The target was an NlpC/P60 domain-containing protein from Pseudoclavibacter endophyticus.

Target sequence: MMGGGAGWACDEFTQAVYAQAGISLPRGVSAQAAGGTQTSNPQVGDLVVFSGHIGIYAGGNMMWDNPGYASSYVGWQNVYRSMDVIPGGYYFVTYR

Starting nanobody, numbered sequentially along the chain: QVQLVETGGGLVQPGGSLRLSCAASGFTFSIALMGWARQVPGKGLEWVSYIDSSGRTDYQDSVKGRFTISRDNAKSTVYLQMNSLKPEDTAVYYCATLTLDSVTLNLSPSWGQGTQVTVSS

Predicted starting complex, target first:
């Protein structure tokens, strides 16, 4: 879970995006990850899974996510950021 | 073609209110993730608020309690009600969407032309 106020968590952002494709993701990073298939060859739009955080792969080293706790946001640029800003490793899950 | 057209900006004194509207076309509005961002003078773009297809909302901390995002799916329109405006809210406000194609799963951001909001005495 990426963070903290009364607003959206990281898994709610992925829910909102995937609902547009008719895919009803469950709440929870682990639940969303378990519902798909892990892949070493991700495509844009697949989920990128971290310990306690989840986002949407945007190609290269980038993702779309809700950072949840950044005190300063810069438009849609704040939800498009490097996967390296989340410490630890990550892996990809596809719902294709 | 995705089109987003913002209206409702203007000059207002501190403490005042404005309501922004965004007329949307070229995509299925009722399922879309909609939002507002702003370009503050001398700074980059920053997000302001989101609303999803189920009506869930999120807000930048500096506007919580003062701004309210809403949507009217019948009119394909998203709104931003801005109350208790402060000089630091002065910005060009952009309507935005981030859509996911149901077949390809490609993400596509889109922006409107923007509407100027100026909060000054």
């Amino acid at each position: 879970m990426m963070g903290g106020g009364a607003g959206w968590a990281c898994d709610e952002f992925t829910q909102a995006v995937y609902a547009q494709a008719g895919i009803s993701l469950p709440r929870g990073v682990s639940a969303q990850a378990a519902g798909g298939t892990q892949t070493s060859n991700p495509q844009v739009g697949d989920l990128v899974v971290f310990s306690g955080h989840i986002g949407i792969y945007a190609g290269g080293n980038m993702m779309w996510d809700n950072p949840g706790y950044a005190s300063s946001y810069v438009g849609w640029q704040n939800v498009y950021r490097s996967m390296d800003v989340i410490p630890g490793g990550y892996y990809f899950v596809t719902y294709r | 073609q995705v089109q987003l057209v913002e209206t409702g900006g203007g000059l207002v004194q501190p403490g005042g209110s404005l309501r922004l509207s965004c007329a949307a076309s070229g995509f299925t509005f009722s399922i879309a993730l909609m939002g507002w961002a702003r370009q503050v003078p001398g700074k980059g773009l920053e997000w302001v608020s989101y609303i999803d297809s189920s009506g869930r909302t999120d807000y930048q901390d500096s506007v919580k309690g003062r701004f309210t995002i809403s949507r009217d799916n019948a009119k394909s329109t998203v709104y931003l009600q801005m109350n208790s405006l402060k000089p630091e809210d002065t910005a060009v406000y952009y309507c935005a969407t981030l859509t996911l194609d149901s077949v390809t799963l490609n993400l596509s951001p889109s922006w409107g032309q923007g509407t100027q909001v100026t909060v000054s005495s």

All structures and binding changes described here were predicted by a computational model, not observed in experiments.

## Mutant 1: S102T

Ser102, in the nanobody's CDR3, rested against target Ala21. Changing it to threonine was predicted to be neutral, and the starting design remained the parent. Thr102 kept the same contact, so its extra methyl group apparently added little.

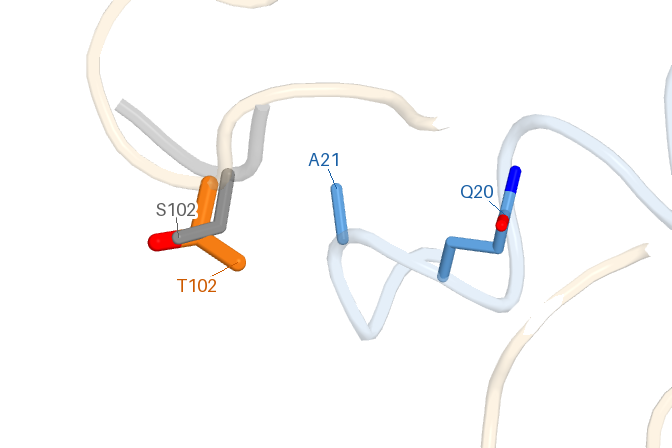
S102T beside target Gln20 and Ala21, with the old side chain gray, the new one orange and target residues blue. Dashes in these pictures mark polar contacts in a single prediction; only those that persist from model to model count as bonds in the text.

## Mutant 2: L107K/P109E

Leu107 and Pro109 of CDR3 both lay against target Trp64. With lysine and glutamate in their places, computed binding went down. The model could not place this mutant reliably, but charged groups were probably poor substitutes for hydrocarbon against the indole ring.

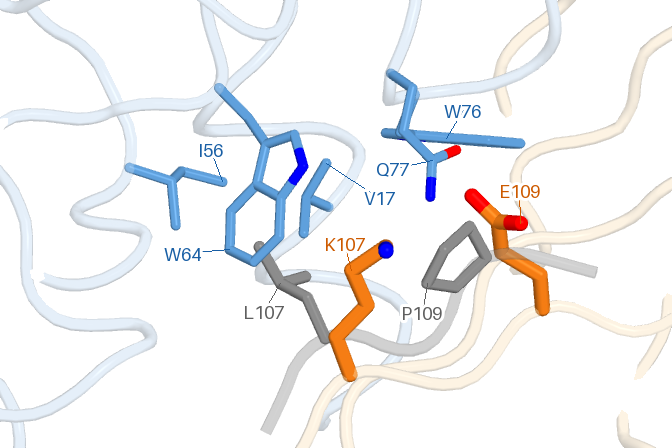
L107K/P109E with target Val17, Ile56, Trp64 and Trp76.

## Mutant 3: T97P/S102F

In CDR3, Thr97 grazed target Trp76, while Ser102 met target Ala21. The predicted effect of this pair was negative, and the binding geometry became uncertain. Proline may have distorted the base of the loop, or phenylalanine may have been too bulky.

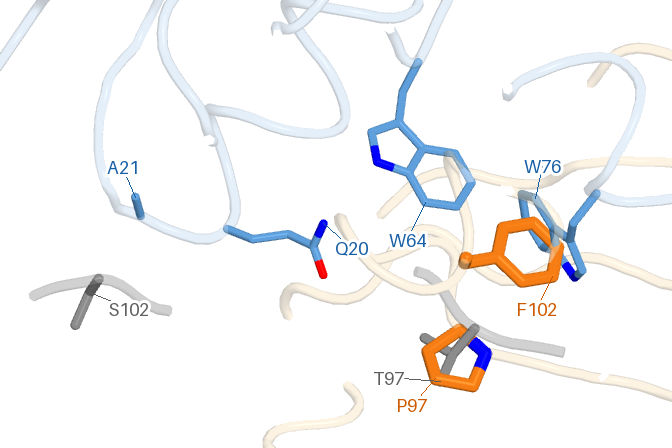
T97P/S102F superimposed on the parent's pose, near target Gln20, Ala21, Trp64 and Trp76.

## Mutant 4: D52E/P109F

These mutations enlarged CDR2 Asp52, which contacted target Trp8 and Ala16, and CDR3 Pro109, which contacted target Trp64. The mutant was less likely to bind, by the model. No dependable structure emerged, leaving crowding at either site as only a possibility.

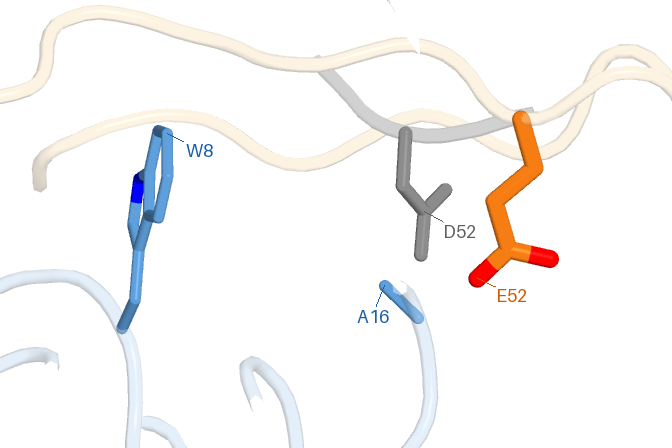
D52E beside target Trp8 and Ala16.

## Mutant 5: T57V

Thr57 in CDR2 hydrogen-bonded through its backbone to target Trp8. Valine left computed binding about level and was not kept. Val57 only brushed Trp8, while nanobody Leu33 picked up target Ala16, so small changes may have cancelled.

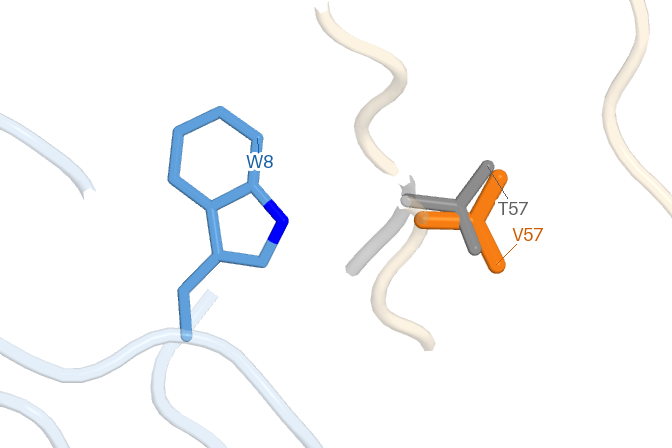
T57V next to target Trp8.

## Mutant 6: T57E/L98F

Here Thr57 changed along with CDR3 Leu98, which leaned on target Trp64 and Trp76 and made a backbone hydrogen bond to target Gln20. The predicted effect was neutral, and the parent stayed. The nanobody shifted, with Phe98 retaining Trp64 but losing Trp76, and Leu33 reaching target Ala16. Both mutated positions kept their hydrogen bonds, plausibly because these used the main chain.

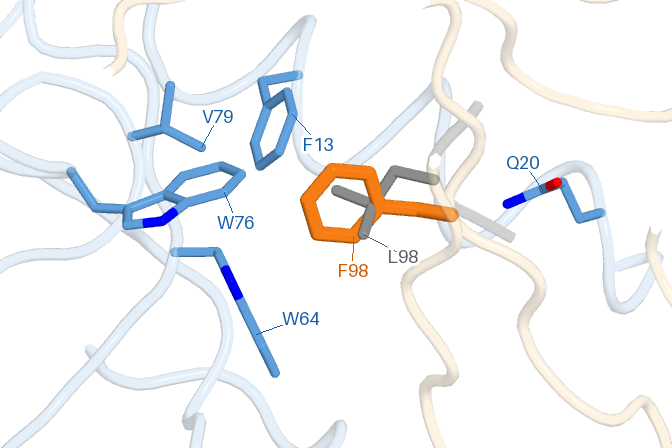
L98F among target Phe13, Gln20, Trp64 and Trp76.

## Mutant 7: N106Q/L107F

CDR3 Asn106 skimmed target Val44, and its neighbor Leu107 packed only against target Trp64. Mutating both gave a predicted gain, and this became the parent.

Phe107 spanned target Val17, Val44, Gly45, Ile56 and Trp64, whereas Gln106 made only glancing contacts. Nanobody Leu33 and Leu98 also gained target Ala16 and Phe13, respectively. The ring probably filled a hydrophobic pocket more completely than leucine had, although neither mutation was tested alone.

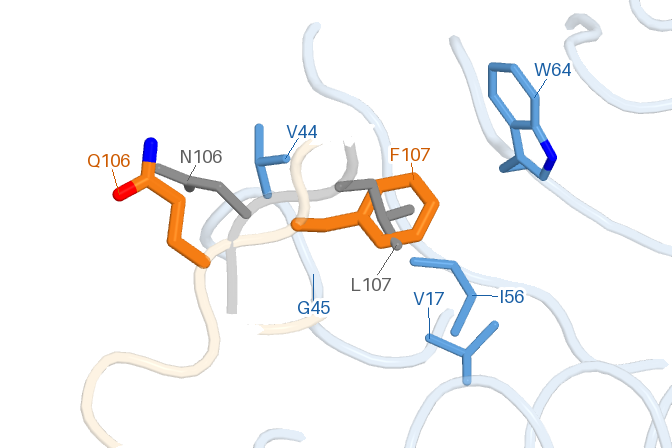
N106Q/L107F with target Val17, Val44, Gly45, Ile56 and Trp64.

## Mutant 8: R56K

Arg56 in CDR2 lay along target Trp8, formed a salt bridge with target Glu12, and hydrogen-bonded to that residue's backbone and to target Gln15. Lysine was predicted to be neutral and was not adopted. It preserved the packing and salt bridge without the hydrogen bonds, suggesting that a positive charge on a long side chain was enough.

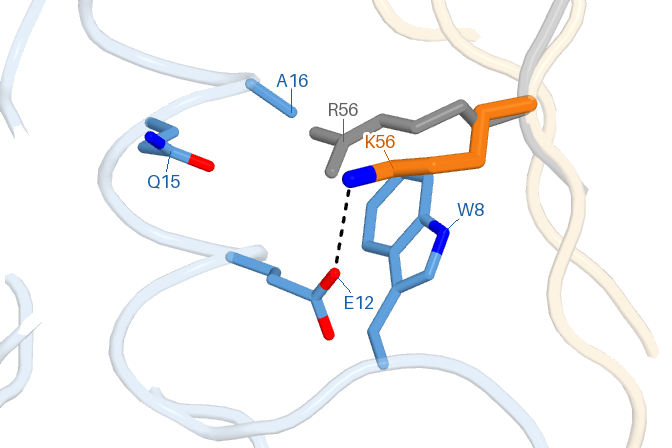
R56K facing target Trp8, Glu12 and Gln15.

## Mutant 9: I31V/L98I

CDR1 Ile31 scarcely reached target Gln20, while CDR3 Leu98 bonded to it through the backbone and sat against target Phe13 and Trp64. Computed binding went down with these conservative mutations, and no reliable pose was found. Branching closer to the backbone at position 98 might have spoiled the fit, though I31V could have contributed.

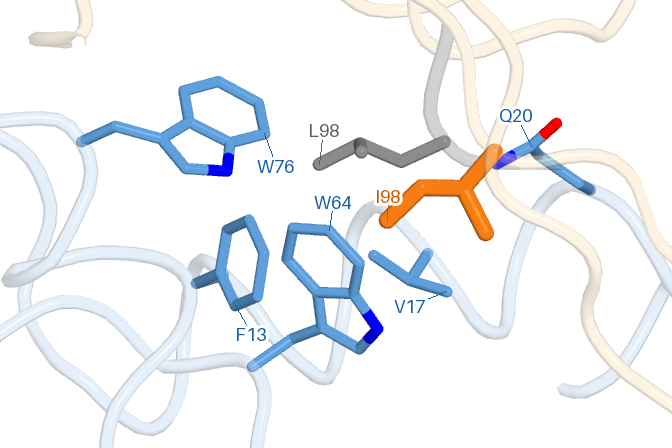
L98I among target Phe13, Val17, Gln20 and Trp64.

## Mutant 10: D58N

Asp58 in CDR2 packed against target Gly7 and Trp8 and hydrogen-bonded to the Trp8 backbone. Converting it to the amide caused a large predicted loss, with no trustworthy complex to inspect. Since the two side chains are nearly the same size, the carboxylate's charge or its ability to accept hydrogen bonds probably mattered.

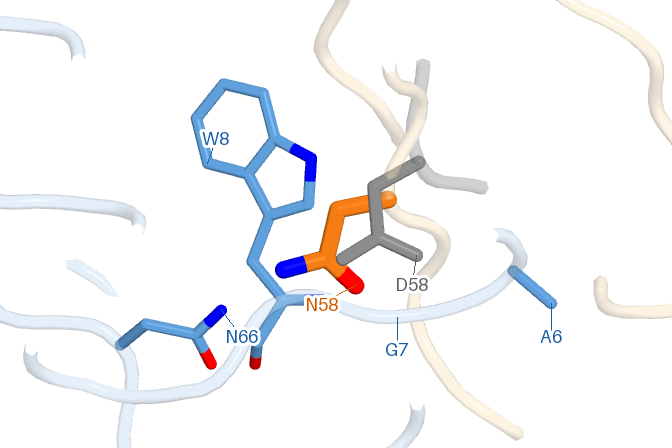
D58N near target Ala6, Gly7, Trp8 and Asn66.

## Mutant 11: T99L

Thr99 in CDR3 made marginal contact with target Gln20. Leucine was predicted to be beneficial and was carried forward. Leu99 touched Gln20 just as lightly, so the contacts did not explain the result.

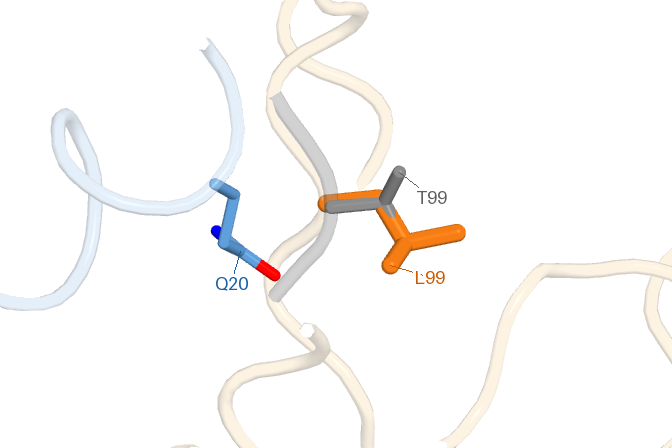
T99L beside target Gln20.

## Mutant 12: L105G

CDR3 Leu105 nestled against target Ile23, Tyr95 and Arg96, with a backbone hydrogen bond to Arg96. Removing its side chain sent computed binding sharply down and left the pose unresolved. Glycine presumably gave up hydrophobic packing and made the loop floppier.

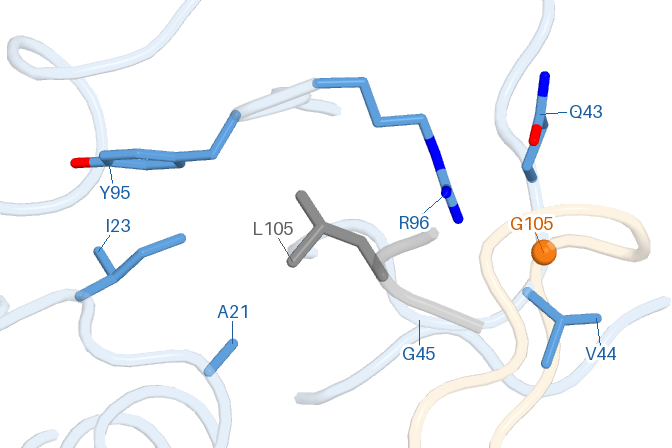
L105G superimposed on the parent's pose, near target Ile23, Tyr95 and Arg96.

## Mutant 13: Y50L/Q106L

CDR2 Tyr50 sat against target Trp8 and Phe13, while CDR3 Gln106 just reached target Arg96. With leucine at both positions, computed binding went up, and the mutant became the parent.

Leu50 kept both aromatic partners, and Leu106 settled onto target Gln43 and Val44. Nanobody Thr104 and Leu105 lost their backbone hydrogen bonds to Arg96, Thr104 bonded to Gln43 instead, and Phe107 formed a main-chain hydrogen bond with the Val44 backbone. A nonpolar residue at 106 may have drawn the loop onto this stretch of the target, but the share due to Y50L was not separated.

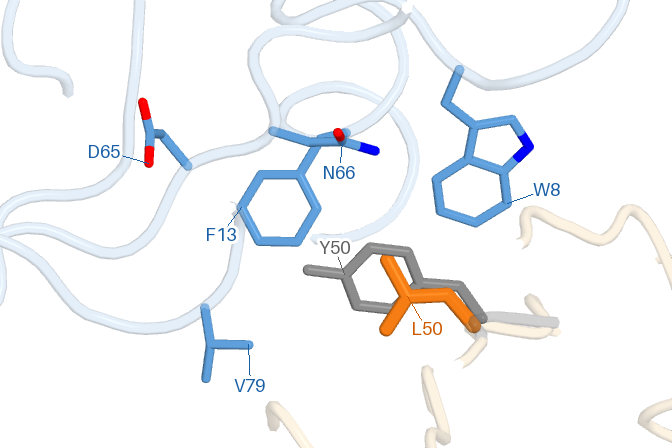
Y50L with target Trp8, Phe13, Asn66 and Val79.

## Mutant 14: D52V/L106H

In the parent, Asp52 contacted target Trp8, and Leu106 covered target Gln43 and Val44. The predicted effect of replacing both was strongly negative. Val52 only grazed target Ala16, His106 retained just Val44, and the CDR3 backbone bonds to target Arg96 returned. Hydrogen bonds from nanobody Trp47, Thr57 and Asp58 to target Gln77, Trp8 and Asn66, respectively, disappeared, suggesting that one or both mutations had unsettled the wider interface.

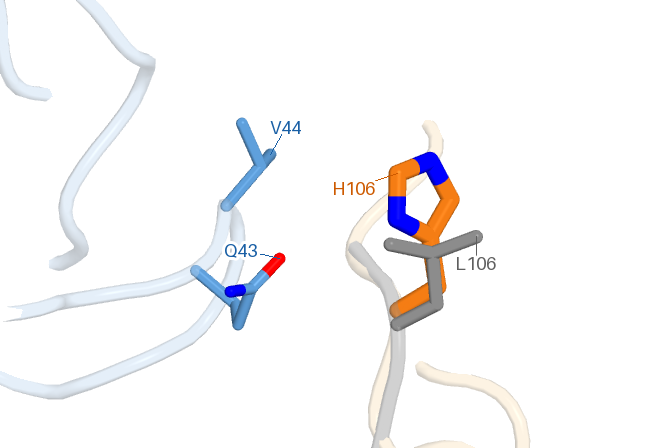
L106H beside target Gln43 and Val44.

## Mutant 15: D58A/L106N

Nanobody Asp58 hydrogen-bonded to target Asn66 and the Trp8 backbone, and Leu106 lay on target Gln43 and Val44. Mutating them together was predicted to be deleterious. Ala58 touched target Ala6, Gly7 and Trp8 without those bonds, while Asn106 merely brushed target Arg96. The CDR3 backbone switched from Gln43 back to Arg96, and Leu98 came off target Trp64. Losses at either mutated site could have been responsible.

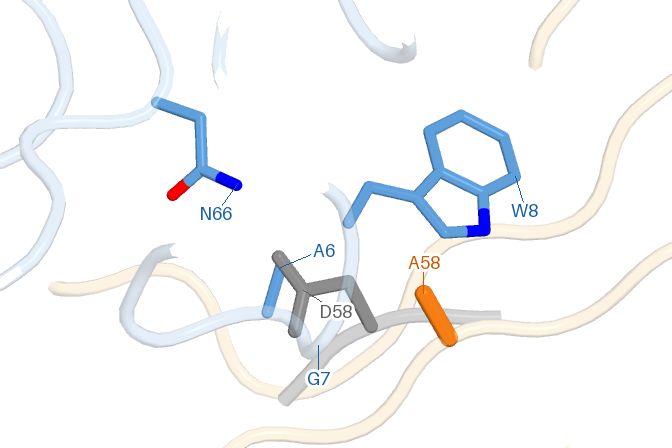
D58A near target Ala6, Gly7, Trp8 and Asn66.

## Mutant 16: F107Y

Nanobody Phe107 occupied the pocket lined by target Val17, Val44, Gly45, Ile56 and Trp64. Adding a hydroxyl made the mutant far less likely to bind, by the model. Tyr107 lost Val17 and the backbone bond to Val44. Nanobody Trp47 and Thr104 also lost their bonds to target Gln77 and Gln43, and framework Trp111 left Trp64. The pocket probably had neither room nor a polar partner for the hydroxyl.

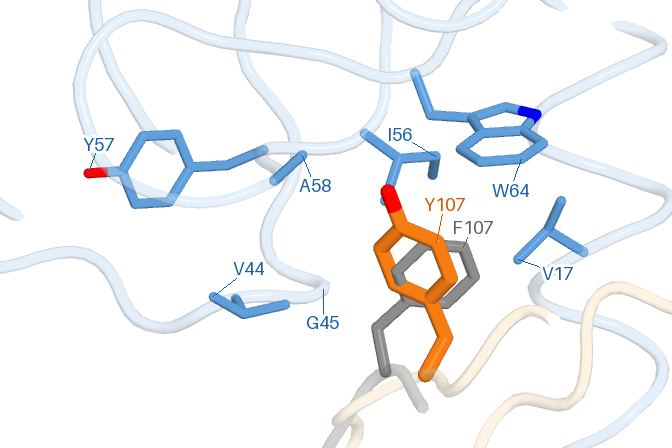
F107Y among target Val17, Val44, Gly45, Ile56 and Trp64.

## Mutant 17: L33H/T57I

CDR1 Leu33 touched target Trp8, Ala16 and Val17 and made a backbone bond to target Gln20, as CDR2 Thr57 did to Trp8. A large predicted loss followed their replacement, and the model settled on no clear arrangement. Because position 57 had tolerated valine in an earlier parent, polar histidine in a hydrophobic patch seemed the likelier cause, though this was not isolated.

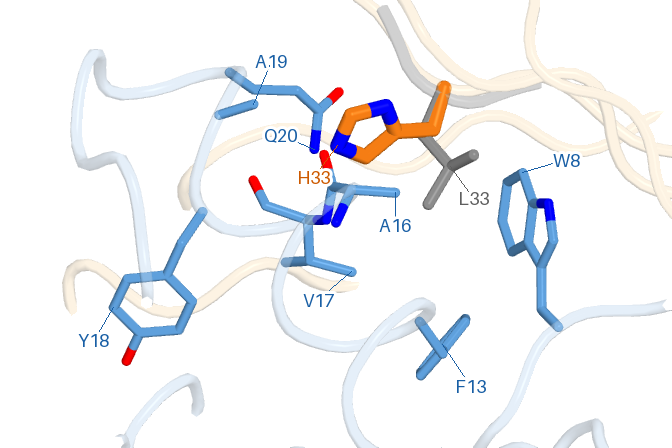
L33H superimposed on the parent's pose, near target Trp8, Ala16, Val17 and Gln20.

## Mutant 18: L106D

This time nanobody Leu106, resting on target Gln43 and Val44, was changed alone. Computed binding went down. Asp106 formed a salt bridge with target Arg96, and the CDR3 backbone again bonded to Arg96 at the expense of Gln43 and Val44. The bond between framework Trp47 and target Gln77 also went. The ion pair apparently could not repay the lost packing and backbone bonds.

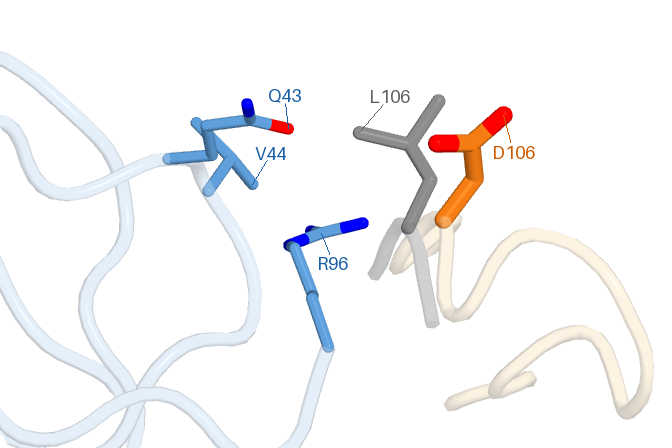
L106D with target Gln43, Val44 and Arg96.

## Mutant 19: L33M/D52G

Nanobody Leu33 and Asp52 both contacted target Trp8, with Leu33 also reaching target Ala16 and Val17. This pair of mutations was predicted to be strongly deleterious, and the pose was uncertain. Flexible methionine, the missing side chain at 52, or both may have loosened the fit around Trp8.

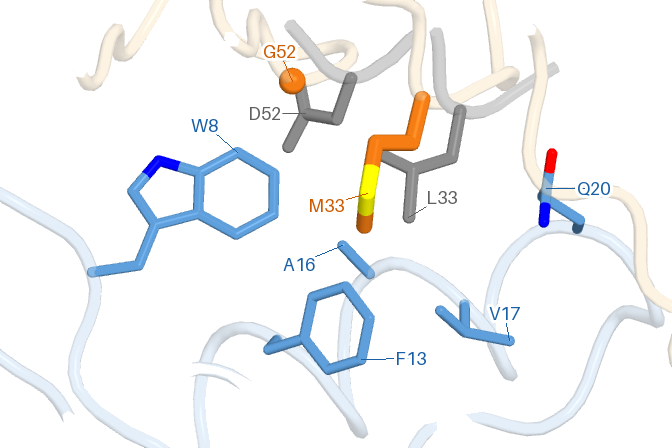
L33M/D52G with target Trp8, Phe13, Ala16, Val17 and Gln20.

## The final design and what the target favored

The best design was mutant 13, carrying Y50L/T99L/N106L/L107F relative to the start. It showed a large predicted gain overall, with an interface modelled at moderate confidence.

Final sequence: QVQLVETGGGLVQPGGSLRLSCAASGFTFSIALMGWARQVPGKGLEWVSLIDSSGRTDYQDSVKGRFTISRDNAKSTVYLQMNSLKPEDTAVYYCATLLLDSVTLLFSPSWGQGTQVTVSS

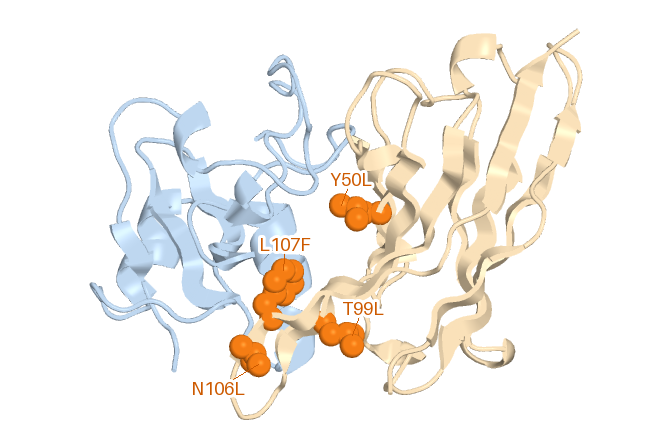
The final complex, with the target pale blue, the nanobody pale orange and side chains that differ from the start as orange spheres.

The predictions favored a hydrophobic CDR3, with Phe107 in the pocket between target Val17, Val44, Ile56 and Trp64, Leu106 on target Gln43 and Val44, and Leu105 against target Ile23, Tyr95 and Arg96. Nanobody Leu98, Pro109 and Trp111 surrounded target Trp64, and Leu100 covered target Val17, Tyr18 and Ala21. Leucine was also preferred at 99, for no evident structural reason.

Around target Trp8, the favored nanobody had leucines at 33 and 50, aspartate at 58 to accept hydrogen bonds, and arginine or lysine at 56 to pair with target Glu12. Positions 57 and 102 tolerated some variation.

The model argued against a hydroxyl on the ring at 107, an amide at 58, glycine at 105 and aspartate at 106. Paired mutations suggested, less firmly, avoiding other polar replacements for Leu106 and leaving Leu33, Asp52 and Pro109 alone.